Scientist: Our target is the bacterial flavin prenyltransferase UbiX.
Target sequence: MSTFVVGISGASGAIYGIRLVQALSFHGHRLHVVFSATARSIVHDETGIDLGPTPDSAHAALTAYLGAQGRAPGAGELTVHGERNLYSAIASGSVPTDGMVVAPASMKTVAAIAHGYADGLLTRAADVHIKEGRPLVLVPRECPLSPIHLENLLKLSRLNGVRIVPAMPAFYTAPRSVLELVDFVVARILDSIAPGIEWSPRWQGAGGTRPADR
Starting binder sequence: GPEDLKEWLMGFFKAMIEFAKESPKKLKKMFKEFEGSESLENLFKIAAKRYGTSEDIDEADDEDMYAVFEMFETMLKILQKGDVDDLIDFLKNN

Predicted starting complex, target first:
């Protein structure tokens, strides 16, 4: 059992973060979840989850969703933090964690992290992971990428313990659904942050070939 | 590391180019479905600026799609000969 922070920021691809939460929760890990201010509407649009206005409502909604998917988190396994609450446990380097993922990482969030501008809990927790030398995985979602976006990503990629896993589809998998594409990206995230987890739903039809066999 | 970012970008550009060669209409449909129409509209706007093609995704033909994927081919060649810094410099100057 490990403890992870999952940040969900305001970019297309909120389902990557939600599926990641599901994968980590289903393997019995302890999770701290924080949504950026703009992420709530995107989560609703992409997943149907209505997080409501508060951390408590978001915890209830996410718990219900995970239960409907097959396993509700146990007591204390899932905590949802308010984005403006800098008194949260994850704002402090003295509270141990095994790593953090930002999925999706909006270009605003990437820029803030790259320049140490930690004005909210999500970016503060990422800043803590960088300064404490803990694993940080960033899952950017932007197309096209500007040279400014690439400069910020390249800067972060040079930091020890920071990995960039872009949330872009793997078209060569011949996916039968959007969810299969999402799960391919989630598997790549898990390879970076929790390499003992096999998040590979069976998707082989008759005669299908998968890129994971490379 | 920066090599991971480079390798990922090259893999993405290669995949886009291969789909353009096989079925531009299928790739347009998949890309619109997975990347959303705003992302695809932005790609067409960039292509239109560079190649004089249609900015309207609903009016885009196979030639418009090939122009978009010629951008991917250019970016891939830059990464094959150099690194992410070279791609950044190219994008700043074009």
């Amino acid at each position: 059992m490990s403890t992870f922070v999952v940040g969900i920021s305001g970019a297309s691809g909120a389902i990557y973060g939600i599926r990641l939460v599901q994968a980590l929760s289903f393997h019995g890990h302890r999770l701290h979840v924080v949504f950026s201010a703009t992420a709530r509407s995107i989560v609703h649009d992409e997943t149907g989850i209505d997080l409501g206005p508060t951390p408590d409502s978001a915890h209830a909604a996410l718990t219900a969703y995970l239960g409907a998917q097959g396993r509700a988190p146990g007591a204390g396994e899932l905590t949802v933090h308010g984005e403006r609450n800098l008194y949260s446990a994850i704002a402090s380097g003295s509270v141990p964690t095994d790593g953090m993922v930002v999925a999706p990482a909006s270009m605003k969030t990437v820029a803030a992290i790259a320049h140490g501008y930690a004005d909210g809990l999500l970016t503060r927790a990422a800043d803590v992971h960088i300064k404490e030398g803990r694993p940080l995985v960033l899952v950017p979602r932007e197309c096209p990428l500007s040279p400014i976006h690439l400069e910020n990503l390249l800067k972060l990629s040079r930091l020890n313990g920071v990995r960039i896993v872009p949330a872009m589809p793997a078209f060569y998998t011949a996916p039968r659904s959007v969810l299969e594409l999402v799960d391919f990206v989630v598997a790549r995230i898990l390879d970076s942050i929790a390499p003992g987890i096999e998040w590979s739903p069976r998707w082989q039809g008759a005669g299908g070939t998968r890129p994971a066999d490379r | 590391g920066p090599e991971d970012l480079k390798e990922w970008l090259m893999g993405f550009f290669k995949a886009m180019i291969e789909f353009a060669k096989e079925s531009p209409k299928k790739l347009k449909k998949m890309f619109k479905e997975f990347e959303g129409s705003e992302s695809l509209e932005n790609l067409f706007k960039i292509a239109a600026k560079r190649y004089g093609t249609s900015e309207d995704i609903d009016e885009a033909d196979d030639e418009d799609m090939y122009a978009v994927f010629e951008m991917f081919e250019t970016m891939l060649k830059i990464l094959q000969k150099g690194d992410v810094d070279d791609l950044i410099d190219f994008l700043k100057n074009n």
Every structure here is modelled and every effect on binding is a prediction from those models; nothing has been measured. The first mutant carries two mutations, G to L at position 1 and F to D at position 19. What do those residues touch?

Colleague: Both sit at the margin. The binder's G1, in the loop before helix 1, lightly touches the target's S157 and V162, and F19, on helix 1, grazes the target's F171. The pair is predicted to be severely damaging: the model no longer settles on a trustworthy placement, so the new contacts can't be read. A charge in place of an aromatic ring near F171 may contribute, but the mutations aren't separated. The starting design stays the best design so far.

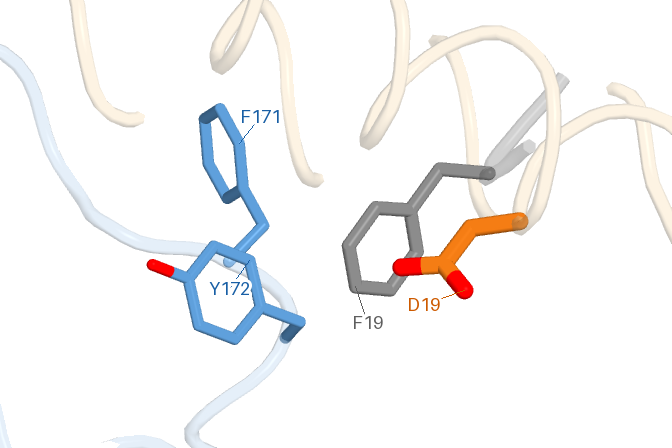
F to D at position 19, laid onto the earlier design's pose, with the old side chain gray, the new one orange and the target's F171 and Y172 blue. Here and below, any dashes link polar atoms that lie close in one sampled model; the description keeps to bonds found in a majority of the models.

Scientist: Next, F to L at position 19 with I to Y at position 88. I88 is on helix 5, packed against the target's P147, L150 and E151.

Colleague: A large predicted loss, again without a dependable pose. Tyrosine is bulkier and more polar than isoleucine, which may not suit the space beside P147 and L150. Position 19 has now changed in two losing mutants, each time with a partner. Nothing is carried forward.

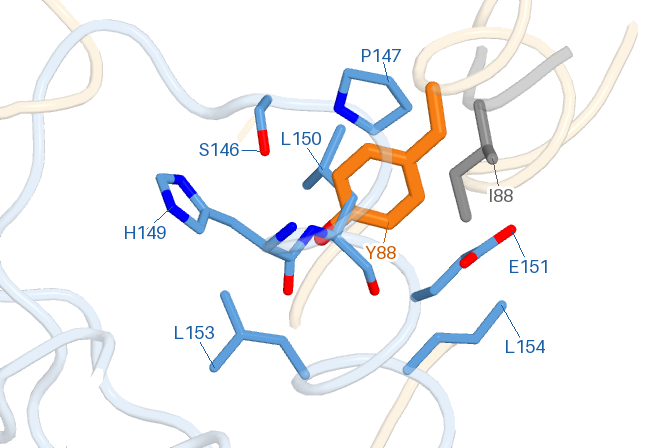
I to Y at position 88, laid onto the earlier design's pose, near the target's P147, L150 and E151.

Scientist: Then two on helix 1: W to F at position 8 and A to I at position 15.

Colleague: W8 packs on the target's P166 and M168, while A15 only brushes F171 and Y172. The mutant underperforms in silico by a wide margin, and its placement is unreliable. Phenylalanine fills less space than tryptophan, and isoleucine more than alanine; either could matter. The best design so far is unchanged.

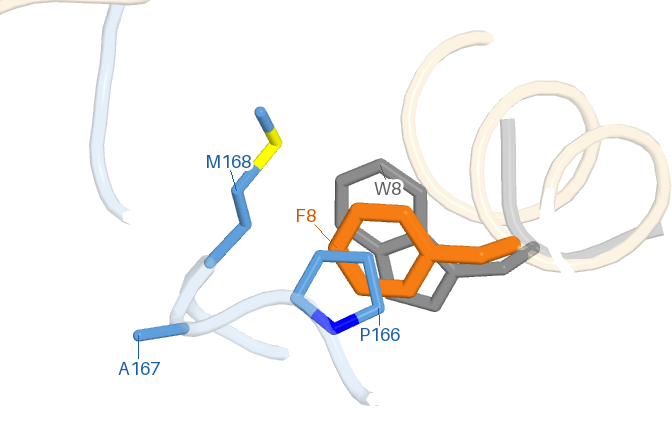
W to F at position 8, laid onto the earlier design's pose, near the target's P166, A167 and M168.

Scientist: What about L to P at position 5 plus L to V at position 91? L5 lies against the target's L153 and L154, and L91, on helix 5, against P147.

Colleague: This is expected to hurt badly, with no pose to trust. Proline tends to disrupt helices, and position 5 is in helix 1, so that is the likelier culprit, though the shorter valine isn't cleared. We keep the previous design.

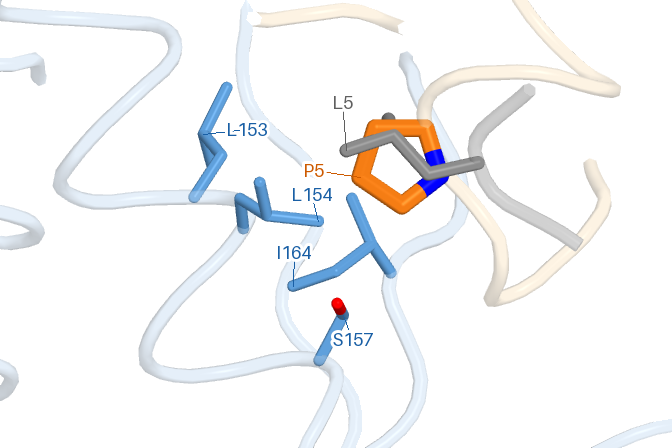
L to P at position 5, laid onto the earlier design's pose, near the target's L153, L154, S157 and I164.

Scientist: G to S at position 1, together with V to H at position 84?

Colleague: G1 has only its light touch on S157 and V162; V84, on helix 5, packs on the target's L154. The score puts this mutant far behind, and the binder's position becomes uncertain. Histidine is more polar than valine, a plausible mismatch for L154, but serine's share is unknown. Neither mutation is kept.

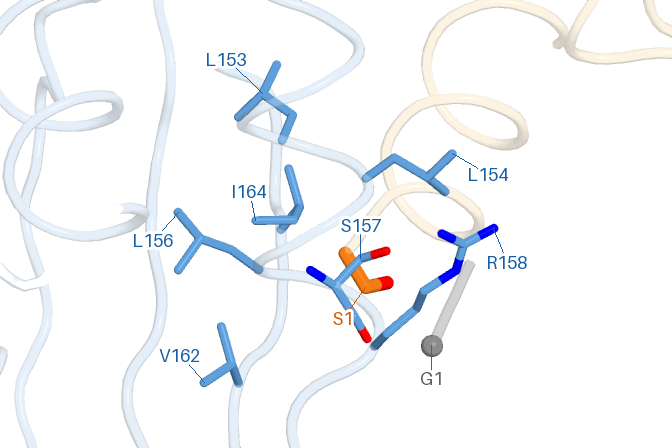
G to S at position 1, laid onto the earlier design's pose, near the target's S157, R158 and V162.

Scientist: Now D to E at position 4 and F to Y at position 34. D4 forms a salt bridge with the target's R163. F34, on helix 2, packs on P169, V178 and L181, and its backbone hydrogen-bonds to R141.

Colleague: A predicted gain, so this becomes the best design so far. E4 keeps the salt bridge, as expected when the charge is preserved. Y34 packs on F171 and L181, without the backbone bond to R141. Elsewhere, binder F12 gains C143 while W8 loses M168. With contacts both won and lost, they don't explain the improvement.

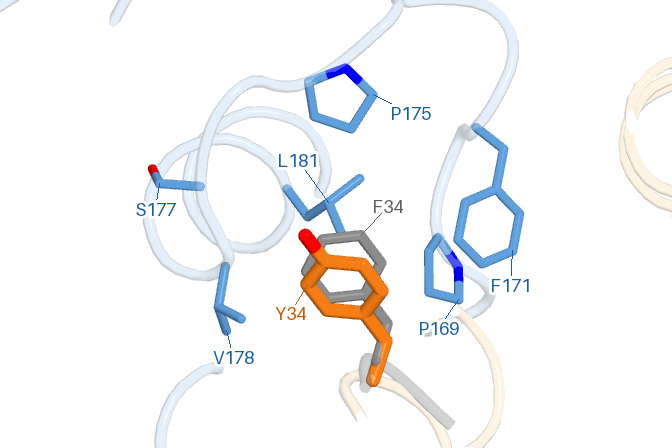
F to Y at position 34, near the target's P169, F171, V178 and L181.

Scientist: From there, Y back to F at position 34, with D to N at position 56?

Colleague: Y34 packs on the target's F171 and L181; D56, in a loop, has no steady target contact. The pair is predicted to be tolerated, scoring about level. F34 regains the backbone bond to R141 and packs on F171, V178 and L181. Apparently either aromatic ring can serve here. A tie isn't carried forward, so Y34 and D56 remain.

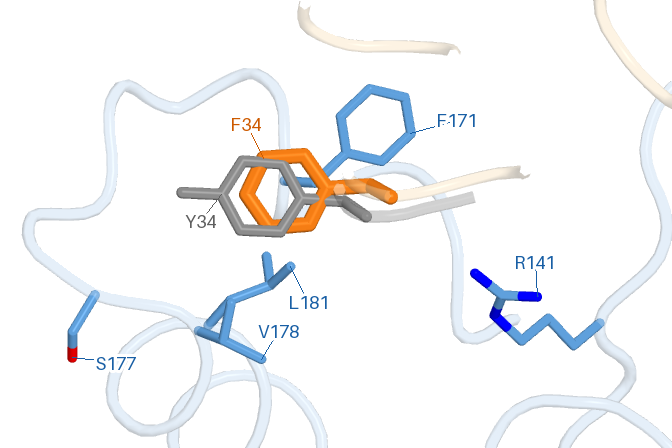
Y to F at position 34, near the target's R141, F171, V178 and L181.

Scientist: A to E at position 15 and L to F at position 91 come next. A15 still barely reaches F171 and Y172, and L91 packs on P147.

Colleague: Far inferior by the score, and the pose is lost. Glutamate brings size and charge beside the target's aromatic F171, a likely poor match; the larger ring at 91 may also be at fault. The best design so far stands.

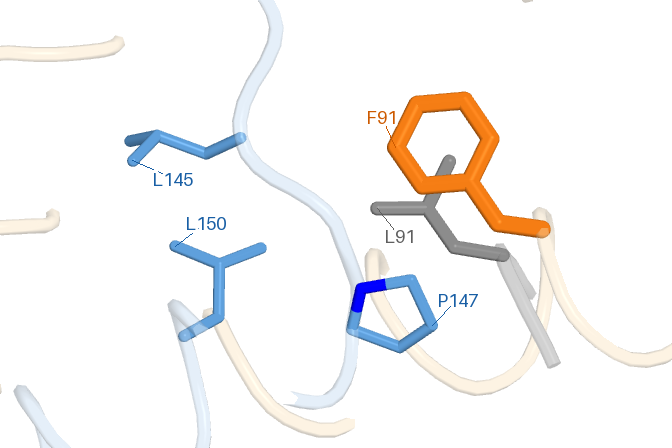
L to F at position 91, laid onto the earlier design's pose, near the target's L145, P147 and L150.

Scientist: And L to Y at position 5 with L to H at position 43?

Colleague: L5 packs on the target's L153 and L154, and L43, on helix 3, on P144. Together the replacements are predicted to be strongly damaging, leaving no reliable interface to inspect. Both exchange a greasy side chain for a more polar one against nonpolar neighbors, which may be the problem. They are dropped.

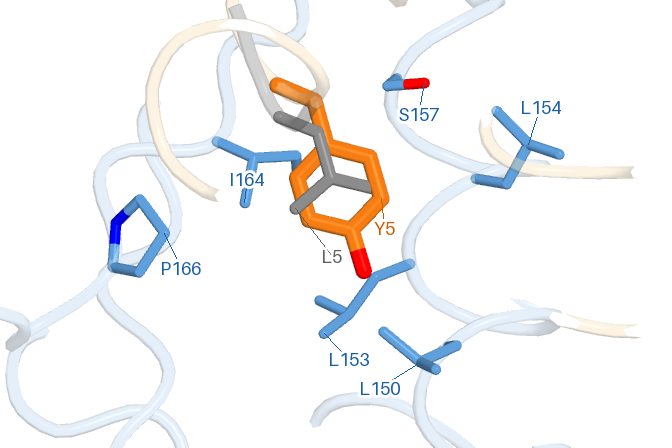
L to Y at position 5, near the target's L150, L153, L154 and I164.

Scientist: Three mutations this time: F to A at position 31, E to D at position 38 and K to R at position 92. F31 lightly touches the target's C143, E38 has no steady contact, and K92 packs on P147 and pairs with E151.

Colleague: A large predicted loss, with the placement no longer credible. Alanine removes most of F31's bulk, a possible cause. Arginine keeps the positive charge opposite E151, so it looks a less obvious suspect, but this mutant can't settle it. The parent design is retained.

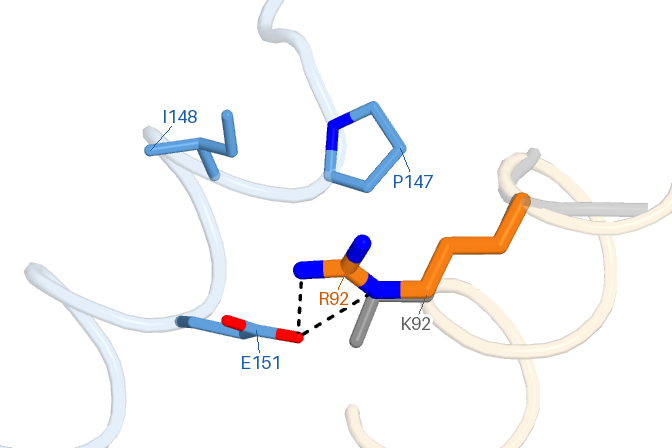
K to R at position 92, near the target's P147, I148 and E151.

Scientist: K to R at position 92 again, now with N to T at position 42 and D to E at position 85?

Colleague: N42 packs on the target's P144, D85 has a salt bridge with R158, and K92 has its contacts with P147 and E151. This mutant outperforms in silico and becomes the best design so far. T42 still packs on P144, R92 keeps both K92 contacts, and E85 holds its salt bridge while also packing on L154. Y34 gains hydrogen bonds to the target's Y16 and the backbone of A167. Preserved charges and the longer E85 may help, but credit is shared. K92R also looks unlikely to explain the previous loss by itself.

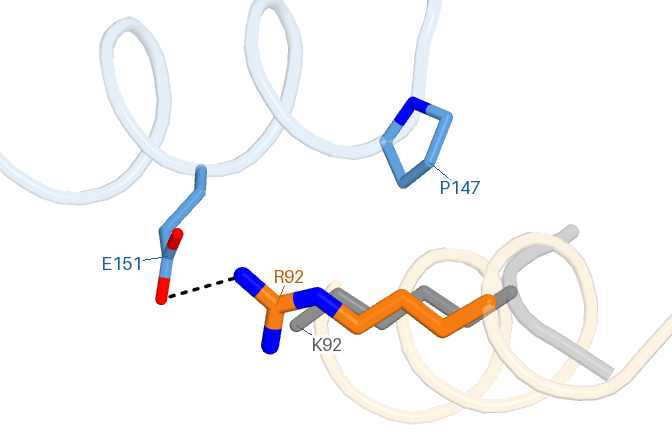
K to R at position 92, near the target's P147 and E151.

Scientist: Y to F at position 34 returns, with E to L at position 35. Y34 has those two hydrogen bonds, the backbone bond to R141 and packing on F171. E35 makes a salt bridge with R141 and packs on C143.

Colleague: The pair is predicted to be advantageous, and it is carried forward. F34 keeps its backbone bond and packs on P175, S177, V178 and L181; L35 packs on C143, M168 and P169. Binder M30 loses F171. The likely reason is that greasy side chains suit this mostly nonpolar patch well enough to offset the lost polar contacts.

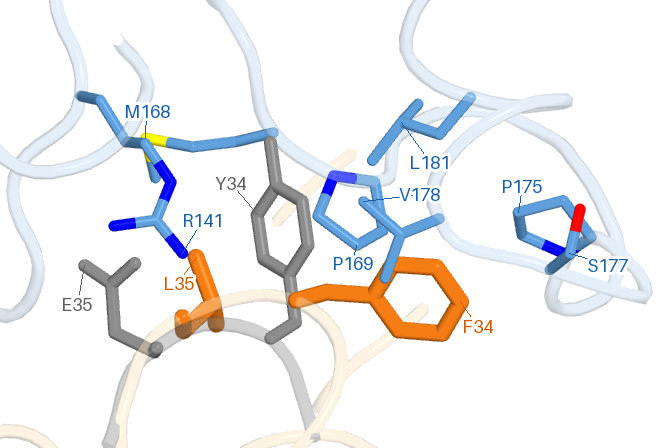
Y to F at position 34 and E to L at position 35, near the target's R141, M168, P169, V178 and L181.

Scientist: On helix 5, E to A at position 85 and I to A at position 88?

Colleague: E85 bridges to the target's R158 and packs on L154; I88 packs on L150 and E151. Cutting both back is expected to hurt severely, and the pose becomes untrustworthy. Alanine offers neither E85's charge nor I88's bulk, a sensible explanation for the pair but not for either alone. Both originals stay.

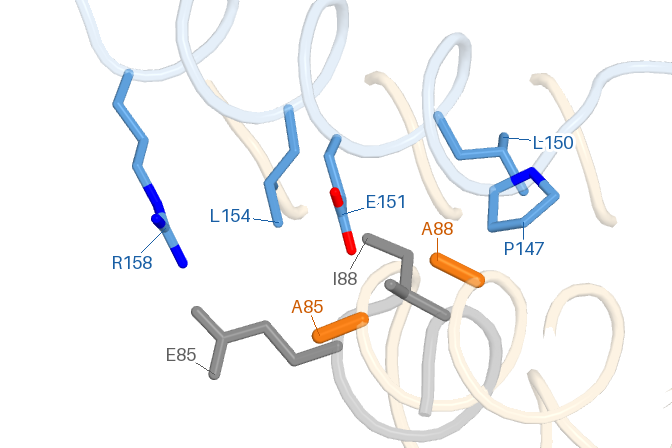
E to A at position 85 and I to A at position 88, near the target's L150, E151, L154 and R158.

Scientist: W to Y at position 8, alongside F to M at position 44. W8 now packs on P166, and F44, on helix 3, has no steady target contact.

Colleague: Superior by the score, so this is the new best design so far. Y8 packs on the target's V165 and P166, while M44 still makes no steady contact. A smaller aromatic ring seems to fit at position 8, though the contribution of M44 is not isolated.

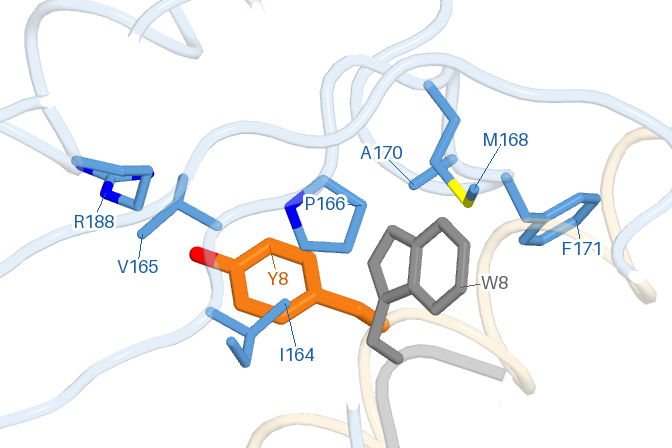
W to Y at position 8, near the target's V165, P166 and M168.

Scientist: G to L at position 11 and L to W at position 87?

Colleague: G11, on helix 1, shares a backbone-to-backbone hydrogen bond with the target's F171; L87, on helix 5, packs on L150. The mutant is predicted to bind far worse, with no stable answer for its placement. Both replacements are larger, so crowding is a reasonable guess. Neither is adopted.

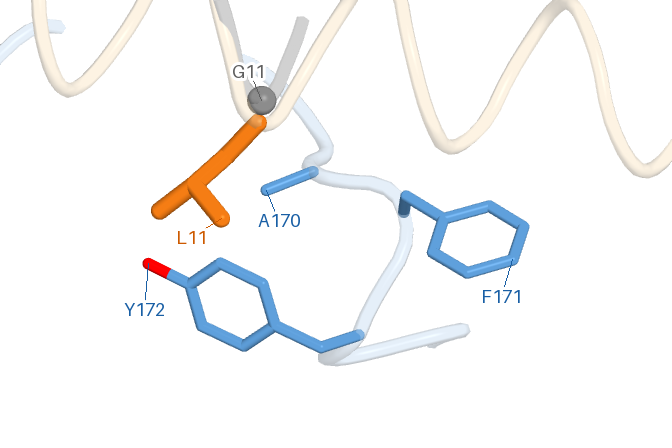
G to L at position 11, laid onto the earlier design's pose, near the target's A170, F171 and Y172.

Scientist: A to L at position 15 with S to Y at position 39? A15 grazes P169, A170 and F171. S39 packs on C143 and its side chain hydrogen-bonds to that residue's backbone.

Colleague: A heavy predicted loss, and the modelled complex can't be relied on. Two small residues become large ones, so crowding is again plausible. The best design so far doesn't change.

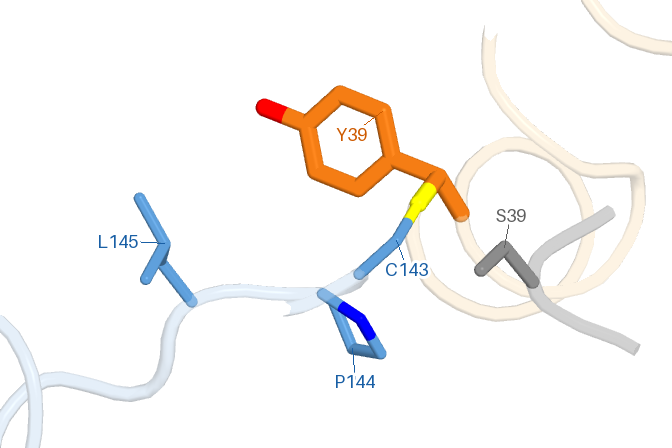
S to Y at position 39, near the target's C143, P144 and L145.

Scientist: P to F at position 2 and L to I at position 9, both on helix 1?

Colleague: P2 packs on the target's L154 and R158, and L9 on L150. In silico this falls far short, again without a usable pose. Phenylalanine is much bulkier than proline, whereas L to I changes only shape; the contacts don't show which matters. P2 and L9 remain.

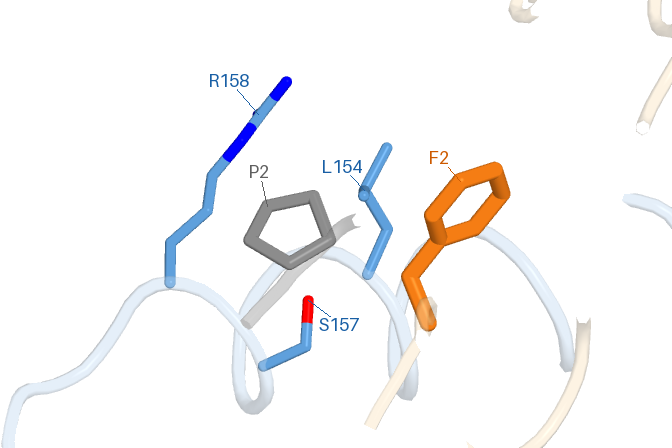
P to F at position 2, laid onto the earlier design's pose, near the target's L154, S157 and R158.

Scientist: F to K at position 31, with E to A at position 85 once more?

Colleague: F31 packs on the target's C143; E85 has its R158 salt bridge and L154 packing. The result is a large predicted loss with no dependable placement. Lysine puts a charge where a greasy ring sat, and alanine removes the partner for R158. Either could be responsible, so the design from the W8Y and F44M mutant is the overall best.

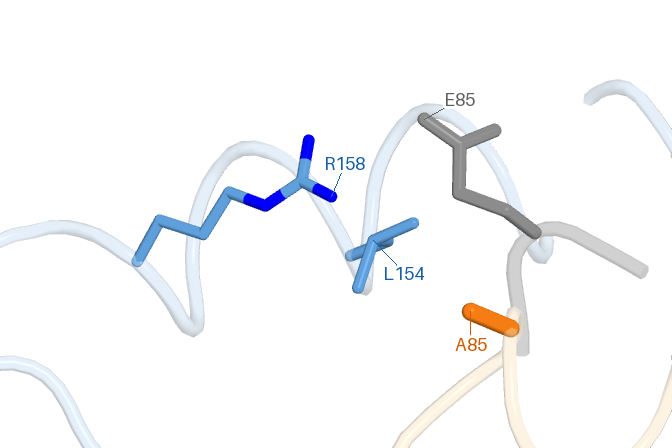
E to A at position 85, laid onto the earlier design's pose, near the target's L154 and R158.

Scientist: Let's see that sequence, then. How does it compare with the start?
Final binder sequence: GPEELKEYLMGFFKAMIEFAKESPKKLKKMFKEFLGSESLETLMKIAAKRYGTSEDIDEADDEDMYAVFEMFETMLKILQKGDVEDLIDFLRNN

Colleague: It is predicted to be far better than the start, with a confident modelled interface.

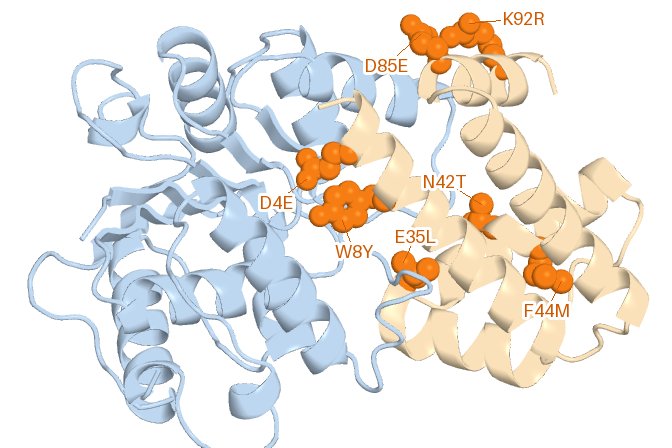
The whole final complex, with the target pale blue, the binder pale orange and the side chains that differ from the start as orange spheres.

Scientist: So what does this target want from a binder?

Colleague: The predictions favor greasy side chains over its nonpolar surface: leucine at 5, 9, 87 and 91, isoleucine at 88 and valine at 84, against the stretch from P147 to L154 and nearby I164. Position 34 accepts phenylalanine or tyrosine, and leucine at 35 does well beside it. F31 seems worth keeping, since alanine and lysine both appear in losing mutants. At position 8, tryptophan and tyrosine both occur in good designs; phenylalanine appears only in a loss shared with A15I.

Charges should match: acids at 4 and 85 for the target's R163 and R158, and a base at 92 for E151. Small residues look safest at 11, 15 and 39. What to avoid is proline at 5, added bulk at those small positions, and the loss of charge at 85. Most of these cautions come from paired mutations, so they are leads, not proven rules.